Substitutions in an antibody Fv against an N-acetyltransferase

The target was an N-acetyltransferase, with this sequence: MSRDQKRKLMKPRRPETEKSSISIRKYLKPGDIGMVIHLHGVVYSEEQGWDETFDGYVAGPIARFATSRSERERIWIVEVEKAGEGRVVGSAAVVKASEEEAQLRWLLLAPEVRGLGLGRRLAEEAVEFSRSVGYPSIFLWTVRGLEAAESLYESLGFEETEEKTSEIWGGVVTEVRYDLKL

The starting binder was this antibody Fv: VH: EVQLLESGGGLVQPGGSLRLSCAASGFIIIEQEMSWVRQAPGKGLEWVSSILPVSTSAYYADSVKGRFTISRDNSKNTLYLQMNSLRAEDTAVYYCARGGGGMSGIGEVFGVWGQGTTVTVSS VL: QAVLTQPASLSASPGASASLTCTLRSGISVGKYAIYWYQQKPGSPPQYLLRYHNDFSKQQGSGVPSRFSGSKDASANAGILLISGLQSEDEADYYCMIWYDGGYVFGGGTKLTVL

Modelled complex:
């Protein structure tokens, strides 16, 4: 009958990514670190109202990571390529916190590339990498109220283990720690 | 090697002021949560104040609010504690400590300590 | 009412185990907090020992022997520092700590004597 003809076999169009490609790089190009800092500053300012001190909060540690990372550390850069031109639209990294703990840092996607499964893919790759280089566990800190991120981590088996509320980045922020045994 | 070295302790009268310093080496102080923790003679540890990474946001124990101010000078990689309106109960060894939880939390909460500097408030 | 309560002293024999408790105030559930432990020997600054939240979220301080471990007793609403195979150098003051209500809070400390 006519109702069965409404099968939802049509894929939605992607207006921002038509005739473009999204790739994930595991190496840095000139300008990548600057773009990751920029994305963190702008996206969190727009979505959380955080002030410019957050840019500095990201900039120092990521700059040192970029120049001194070891074989047990890695960065992922999400890039949209269109007509031969690439633009950084996301990141993730595994940082060594100790011999026994990896830390997932700087996981962020620009709004235009969300809802495509990229956040899950980055987190899964970070977890797999951390296991492969011998960490017994991985943790991260995120912010309460980022429901998509919290749901993602829970779906991967992370458990909430610590909470800290403070006044930082121009607001009252509750930071939440998640841990996963590897 | 990561190190913390406190200085500036001494004898001061009630109502007086003193500024403690904690020189940091082996890391960049603005990137870490930094704290002062004190210990009165024969007593336990008491957290005094913390300053958050990259910002001027600071927290104080109720016992020192309005009298003490934590700050840092990033060009000297040095943490400060300005202590005003000192009281006999502020007599203690003051330790500088590095580390806090949160998104910048690579390391251990109070994972590194200085040797302490002694403040004596006596008439 | 103190946020964290520790017994003032505890004695144990060399080679035995010591179980140091850190009891949270009624109304504050130990299950929701990571418990941090510090050791202090006379004349020295404190040293970080370990953090314990649960068996999947714990961290041993650098150079801290494996005979030091953390746990929790939910029925007693307490964090536990276990020291097994006690040695004379384990004689020290031990403090627990949590982040609570906008600040760090230490317990009163336990003096451990190894007889």

Binder residues carry H: for the heavy chain or L: for the light chain, and target residues carry no prefix. Numbering is sequential along each chain and follows no antibody scheme. All structures and outcomes here were computed, and none was measured in an experiment.

The site spanned a helical patch around Tyr57 and strands bearing Trp141 and many charged residues. From CDR-H3, H:Met103 lay against Tyr57, Trp141, Trp169 and Glu175, while the loop's backbone hydrogen bonded to the target. Lys164 was surrounded by H:Glu33, H:Gly101, L:Trp99 and L:Tyr104, and Arg64 paired with H:Glu31. CDR-H2 reached from the helix to Ile168, and the light chain covered Thr161, Glu162 and Asp179.

Variant 1. With L:A34Y, predicted binding was greatly reduced from that of the start, which remained the running best. The alanine in CDR-L1 had rested against Glu162. Tyrosine also reached Thr161 and Arg177, but H:Val54 lost touch with Thr53. The ring was probably too large for this space and shifted the binder.

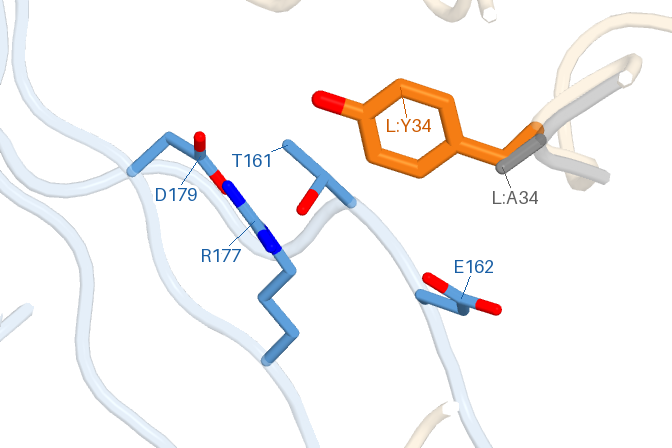
L:A34Y beside Thr161, Glu162 and Arg177, with the old side chain gray, the new one orange and target residues blue. Only one of the repeated predictions is pictured each time, with dashes for its possible hydrogen bonds; the discussion ignores those that don't recur across predictions.

Variant 2. H:L52I left predicted binding about the same. At this CDR-H2 position, both isomers made hydrophobic contact with Ile168. Nearby, H:Ser57 lost its hydrogen bond to the Glu167 backbone, while H:Tyr59 gained one to Ser166 and H:Ser55 met Thr53, changes that may have balanced out.

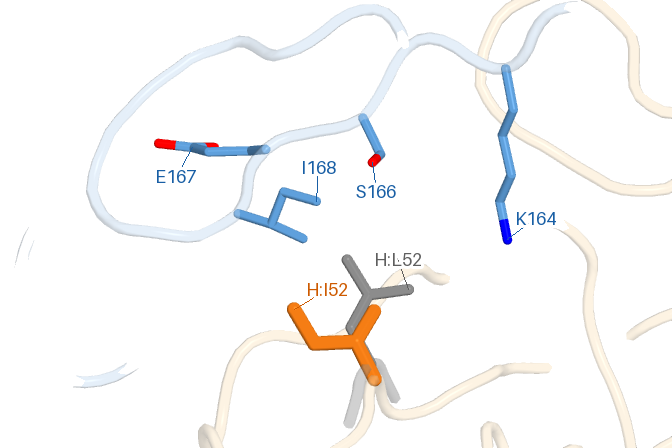
H:L52I with Ser166, Glu167 and Ile168.

Variant 3. H:I106Q made no real difference to predicted binding. This CDR-H3 isoleucine had only grazed Val95, Gln103 and Arg105, and glutamine grazed Arg105 alone. So peripheral a position apparently accepted a polar side chain, even though H:Ser104 lost its backbone hydrogen bond to Tyr57.

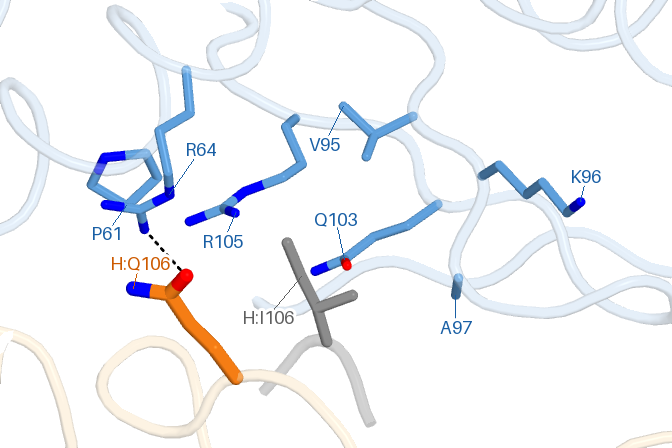
H:I106Q with Val95, Gln103 and Arg105.

Variant 4. After H:Y59R, predicted binding was essentially unchanged. The CDR-H2 tyrosine had lain along Ser166 and Glu167 and hydrogen bonded to the Glu167 backbone. Arginine merely brushed that strand and formed no salt bridge with the glutamate. The tyrosine's contacts therefore seemed dispensable.

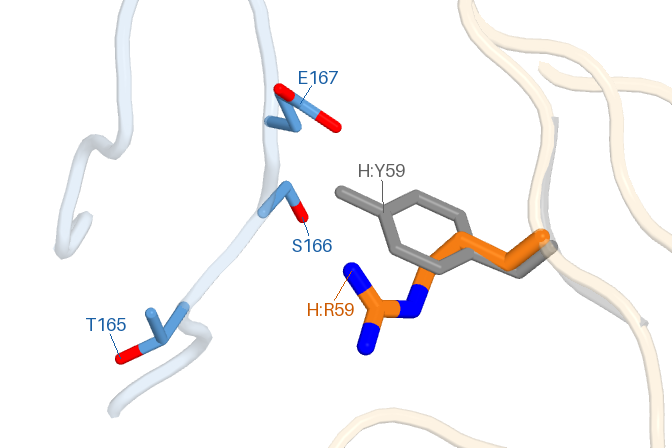
H:Y59R beside Thr165, Ser166 and Glu167.

Variant 5. The H:P53L variant was predicted to bind worse. Leucine kept the proline's contact with Tyr57 and added Pro61. Despite gains in other loops, the rest of CDR-H2 suffered: H:Val54 left Tyr57, and H:Ser57 and H:Tyr59 lost their hydrogen bonds to the Glu167 backbone. Proline's rigid ring may have held this loop in shape.

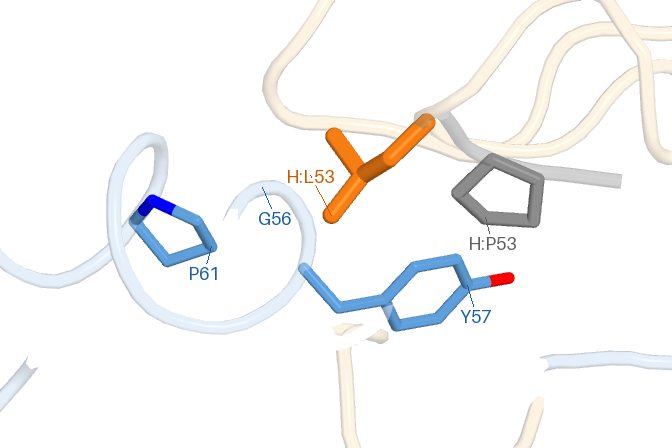
H:P53L with Gly56, Tyr57 and Pro61.

Variant 6. H:I28V left predicted binding effectively unchanged. Neither isoleucine nor the shorter valine made steady contact with the target from this CDR-H1 position, so there was presumably little to lose. Elsewhere, H:Ser55 picked up Thr53.

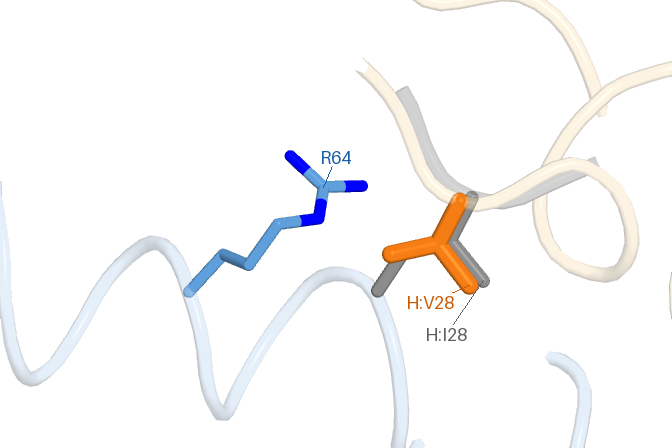
H:I28V shown with Arg64.

Variant 7. With L:A34S, the design was predicted to bind about as well as the running best. Serine replaced the alanine's simple contact with Glu162 by a hydrogen bond, a natural pairing of hydroxyl and carboxylate. Set beside the tyrosine result, this suggested that size mattered more here than polarity.

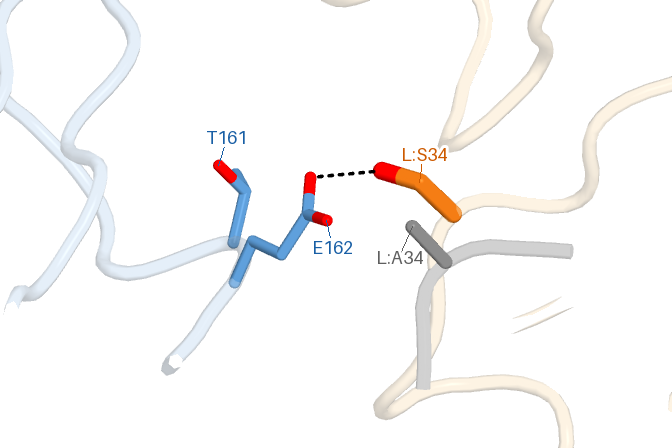
L:A34S beside Thr161 and Glu162.

Variant 8. H:I28Q had no appreciable effect on predicted binding. Glutamine offered an amide for hydrogen bonding but, like isoleucine, found no lasting partner on the target. The contact between H:Ser55 and Thr53 appeared again, without evident benefit.

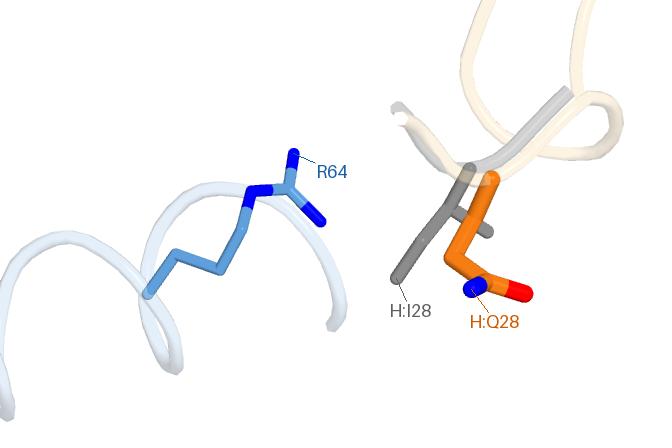
H:I28Q shown with Arg64.

Variant 9. H:G102L sharply reduced predicted binding. The glycine in CDR-H3 had hydrogen bonded to Trp141 through its backbone. The leucine variant could not be placed reliably on the target, so its contacts were unknown. The loop may have lacked room for a side chain, or needed a backbone shape that glycine adopts easily.

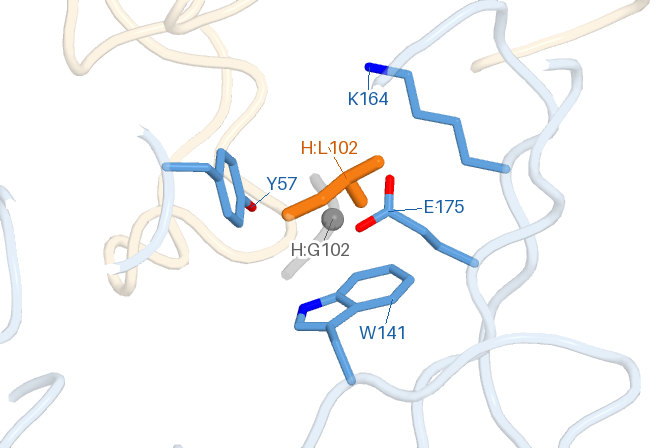
H:G102L with Tyr57, Trp141, Lys164 and Glu175.

Variant 10. For H:I28H, predicted binding stayed roughly level. Histidine engaged the target no more steadily than isoleucine had. H:Met103 lost both its packing and its backbone hydrogen bond with Tyr57, and the contacts did not explain why this carried no clear cost.

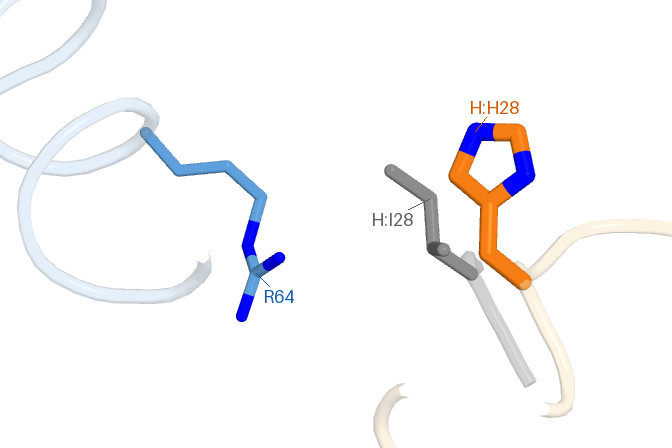
H:I28H shown with Arg64.

Variant 11. Together, H:M103I, H:S104I and L:W99S greatly reduced predicted binding. H:Ile103 kept Trp141, Trp169 and Glu175 but lost Tyr57, while H:Ile104 touched Tyr57 without the former backbone hydrogen bond. In CDR-L3, serine gave up the tryptophan's contact with Lys164 and only skimmed Glu163, and L:Tyr104 lost its bond to that lysine. A looser hold on Tyr57 and Lys164 was a plausible cause, but no single substitution could be blamed.

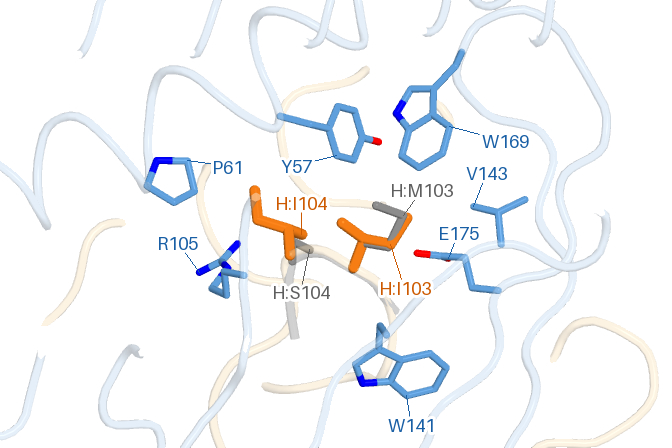
H:M103I and H:S104I with Tyr57, Trp141, Trp169 and Glu175.

Variant 12. H:L52T was about neutral for predicted binding. Threonine still touched Ile168, and H:Ser55 gained Thr53 as H:Tyr59 lost its bond to the Glu167 backbone. Since leucine, isoleucine and threonine all served, a modest nonpolar surface seemed enough here.

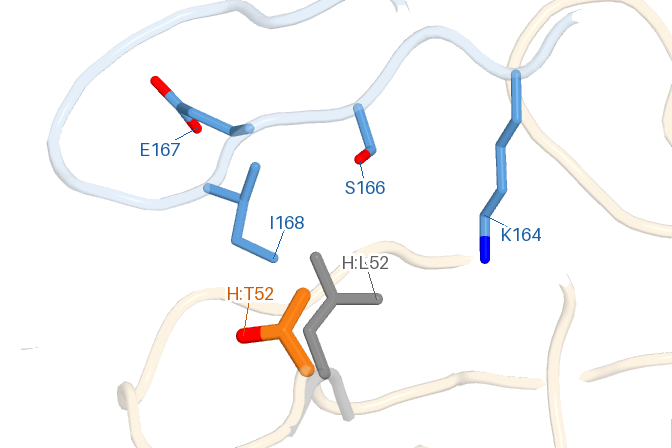
H:L52T with Ser166, Glu167 and Ile168.

Variant 13. The combination of H:I28Y, H:E33Y and H:S57H was predicted to bind far worse. H:Tyr28 grazed Arg64, and H:His57 preserved the serine's bond to the Glu167 backbone. H:Tyr33 replaced a salt bridge to Lys164 with a hydrogen bond. Although H:Met103 and L:Trp99 gained contacts, H:Val54 lost Thr53 and Tyr57, and H:Ser104 lost its bond to Tyr57. Removing the lysine's charged partner may have hurt, but that change was never tested alone.

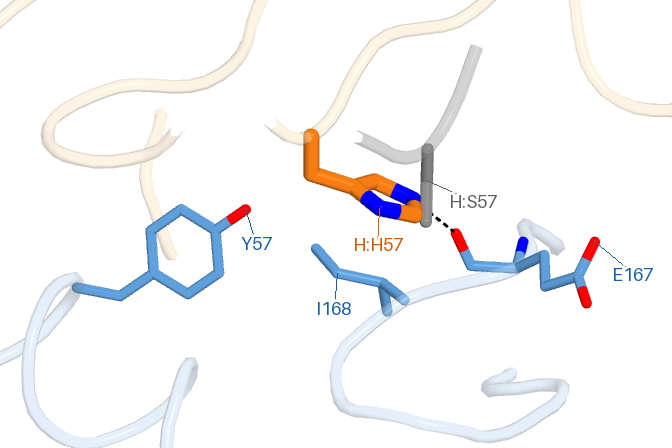
H:S57H with Tyr57, Glu167 and Ile168.

Variant 14. L:H53F improved predicted binding, and this variant replaced the start as the running best. The CDR-L2 histidine had leaned on Thr161 and hydrogen bonded to its backbone. Phenylalanine kept the packing without the bond. A nonpolar ring may have suited the threonine's methyl group better, though the contacts alone did not account for the gain.

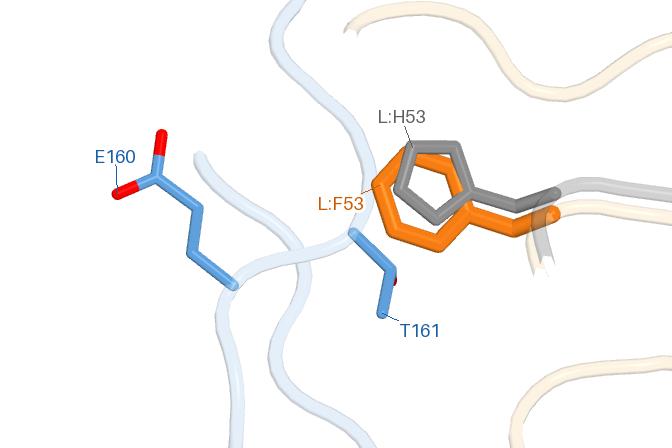
L:H53F beside Glu160 and Thr161.

Variant 15. With H:S104I, L:R51I and L:F53V, predicted binding fell far below that of the running best. Beforehand, the H:Ser104 backbone had bonded to Tyr57 and L:Phe53 had covered Thr161. The framework residue L:Arg51, paired with Glu101 at the start, had by now formed a salt bridge with Glu162 while lying against the like-charged Arg177. The variant gave no dependable model of the complex, so the loss could not be traced to any one substitution.

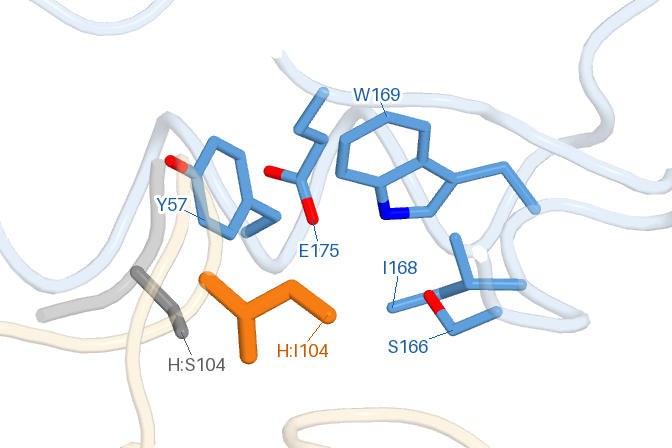
H:S104I with Tyr57, Ile168, Trp169 and Glu175.

Variant 16. The H:G101I variant was predicted to bind better, and the substitution joined L:H53F in the running best. Isoleucine retained the glycine's backbone hydrogen bond to Lys164 and added packing against Trp141 and Lys164. It probably filled space between the indole ring and the lysine's hydrocarbon stem. That apparently outweighed the loss of the H:Met103 backbone bond to Arg105 and the L:Gln59 contact with Glu101.

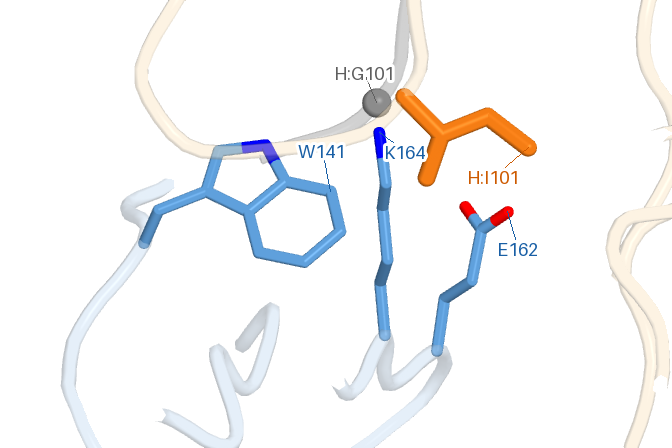
H:G101I with Trp141, Glu162 and Lys164.

Variant 17. H:S55T, H:S104N and L:N54L together improved predicted binding, and all were kept. H:Thr55 touched Thr53 as serine had. Where H:Ser104 had bonded to Tyr57 through its own backbone, asparagine lay against Tyr57 and hydrogen bonded to that residue's backbone and to Arg105. L:Leu54 brushed Glu159 from a position previously without steady contact. H:Met103 regained its backbone bond to Arg105 but lost the one to Tyr57, and L:Phe56 reached Leu180. An amide, being both donor and acceptor, plausibly suited the space at H:Asn104, but its share of the gain was not isolated.

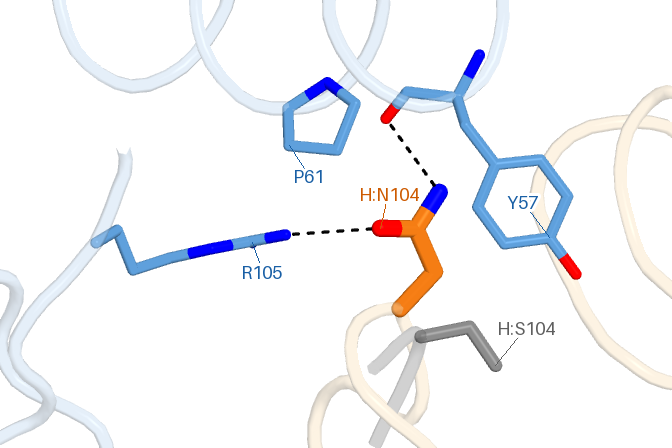
H:S104N with Tyr57, Pro61 and Arg105.

The best design overall was variant 17, which carried H:S55T, H:G101I, H:S104N, L:H53F and L:N54L and was predicted to bind far better than the start, with a confidently modelled interface.

Its sequence was: VH: EVQLLESGGGLVQPGGSLRLSCAASGFIIIEQEMSWVRQAPGKGLEWVSSILPVTTSAYYADSVKGRFTISRDNSKNTLYLQMNSLRAEDTAVYYCARGGIGMNGIGEVFGVWGQGTTVTVSS VL: QAVLTQPASLSASPGASASLTCTLRSGISVGKYAIYWYQQKPGSPPQYLLRYFLDFSKQQGSGVPSRFSGSKDASANAGILLISGLQSEDEADYYCMIWYDGGYVFGGGTKLTVL

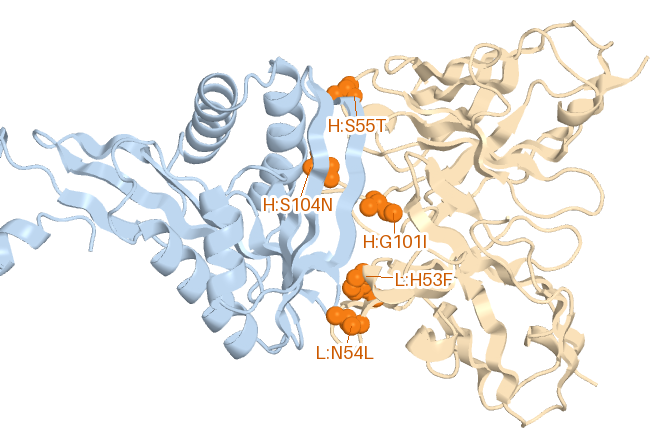
The whole final complex, with the target pale blue, the binder pale orange and side chains that differ from the start as orange spheres.

What, then, did this target want from a binder? The predictions favored an interface centered on CDR-H3: a branched hydrophobic side chain at H:101 against Trp141 and Lys164, glycine at H:102, and methionine retained at H:103 among the target's aromatic rings. A polar amide at H:104 and the enclosure of Lys164 by acidic H:Glu33 and aromatic L:Trp99 and L:Tyr104 also belonged to the best design. Support for these, as for the methionine, came only from contacts and combined substitutions.

Around that center, the predictions favored proline at H:53, a small residue at L:34 facing Glu162, and a nonpolar aromatic ring at L:53 over Thr161. H:28, H:52, H:59 and H:106 tolerated the single substitutions tried but gained nothing from them. The changes to avoid were bulk at H:102 or L:34, leucine in place of the CDR-H2 proline and, less certainly, anything that stripped Lys164 of its partners.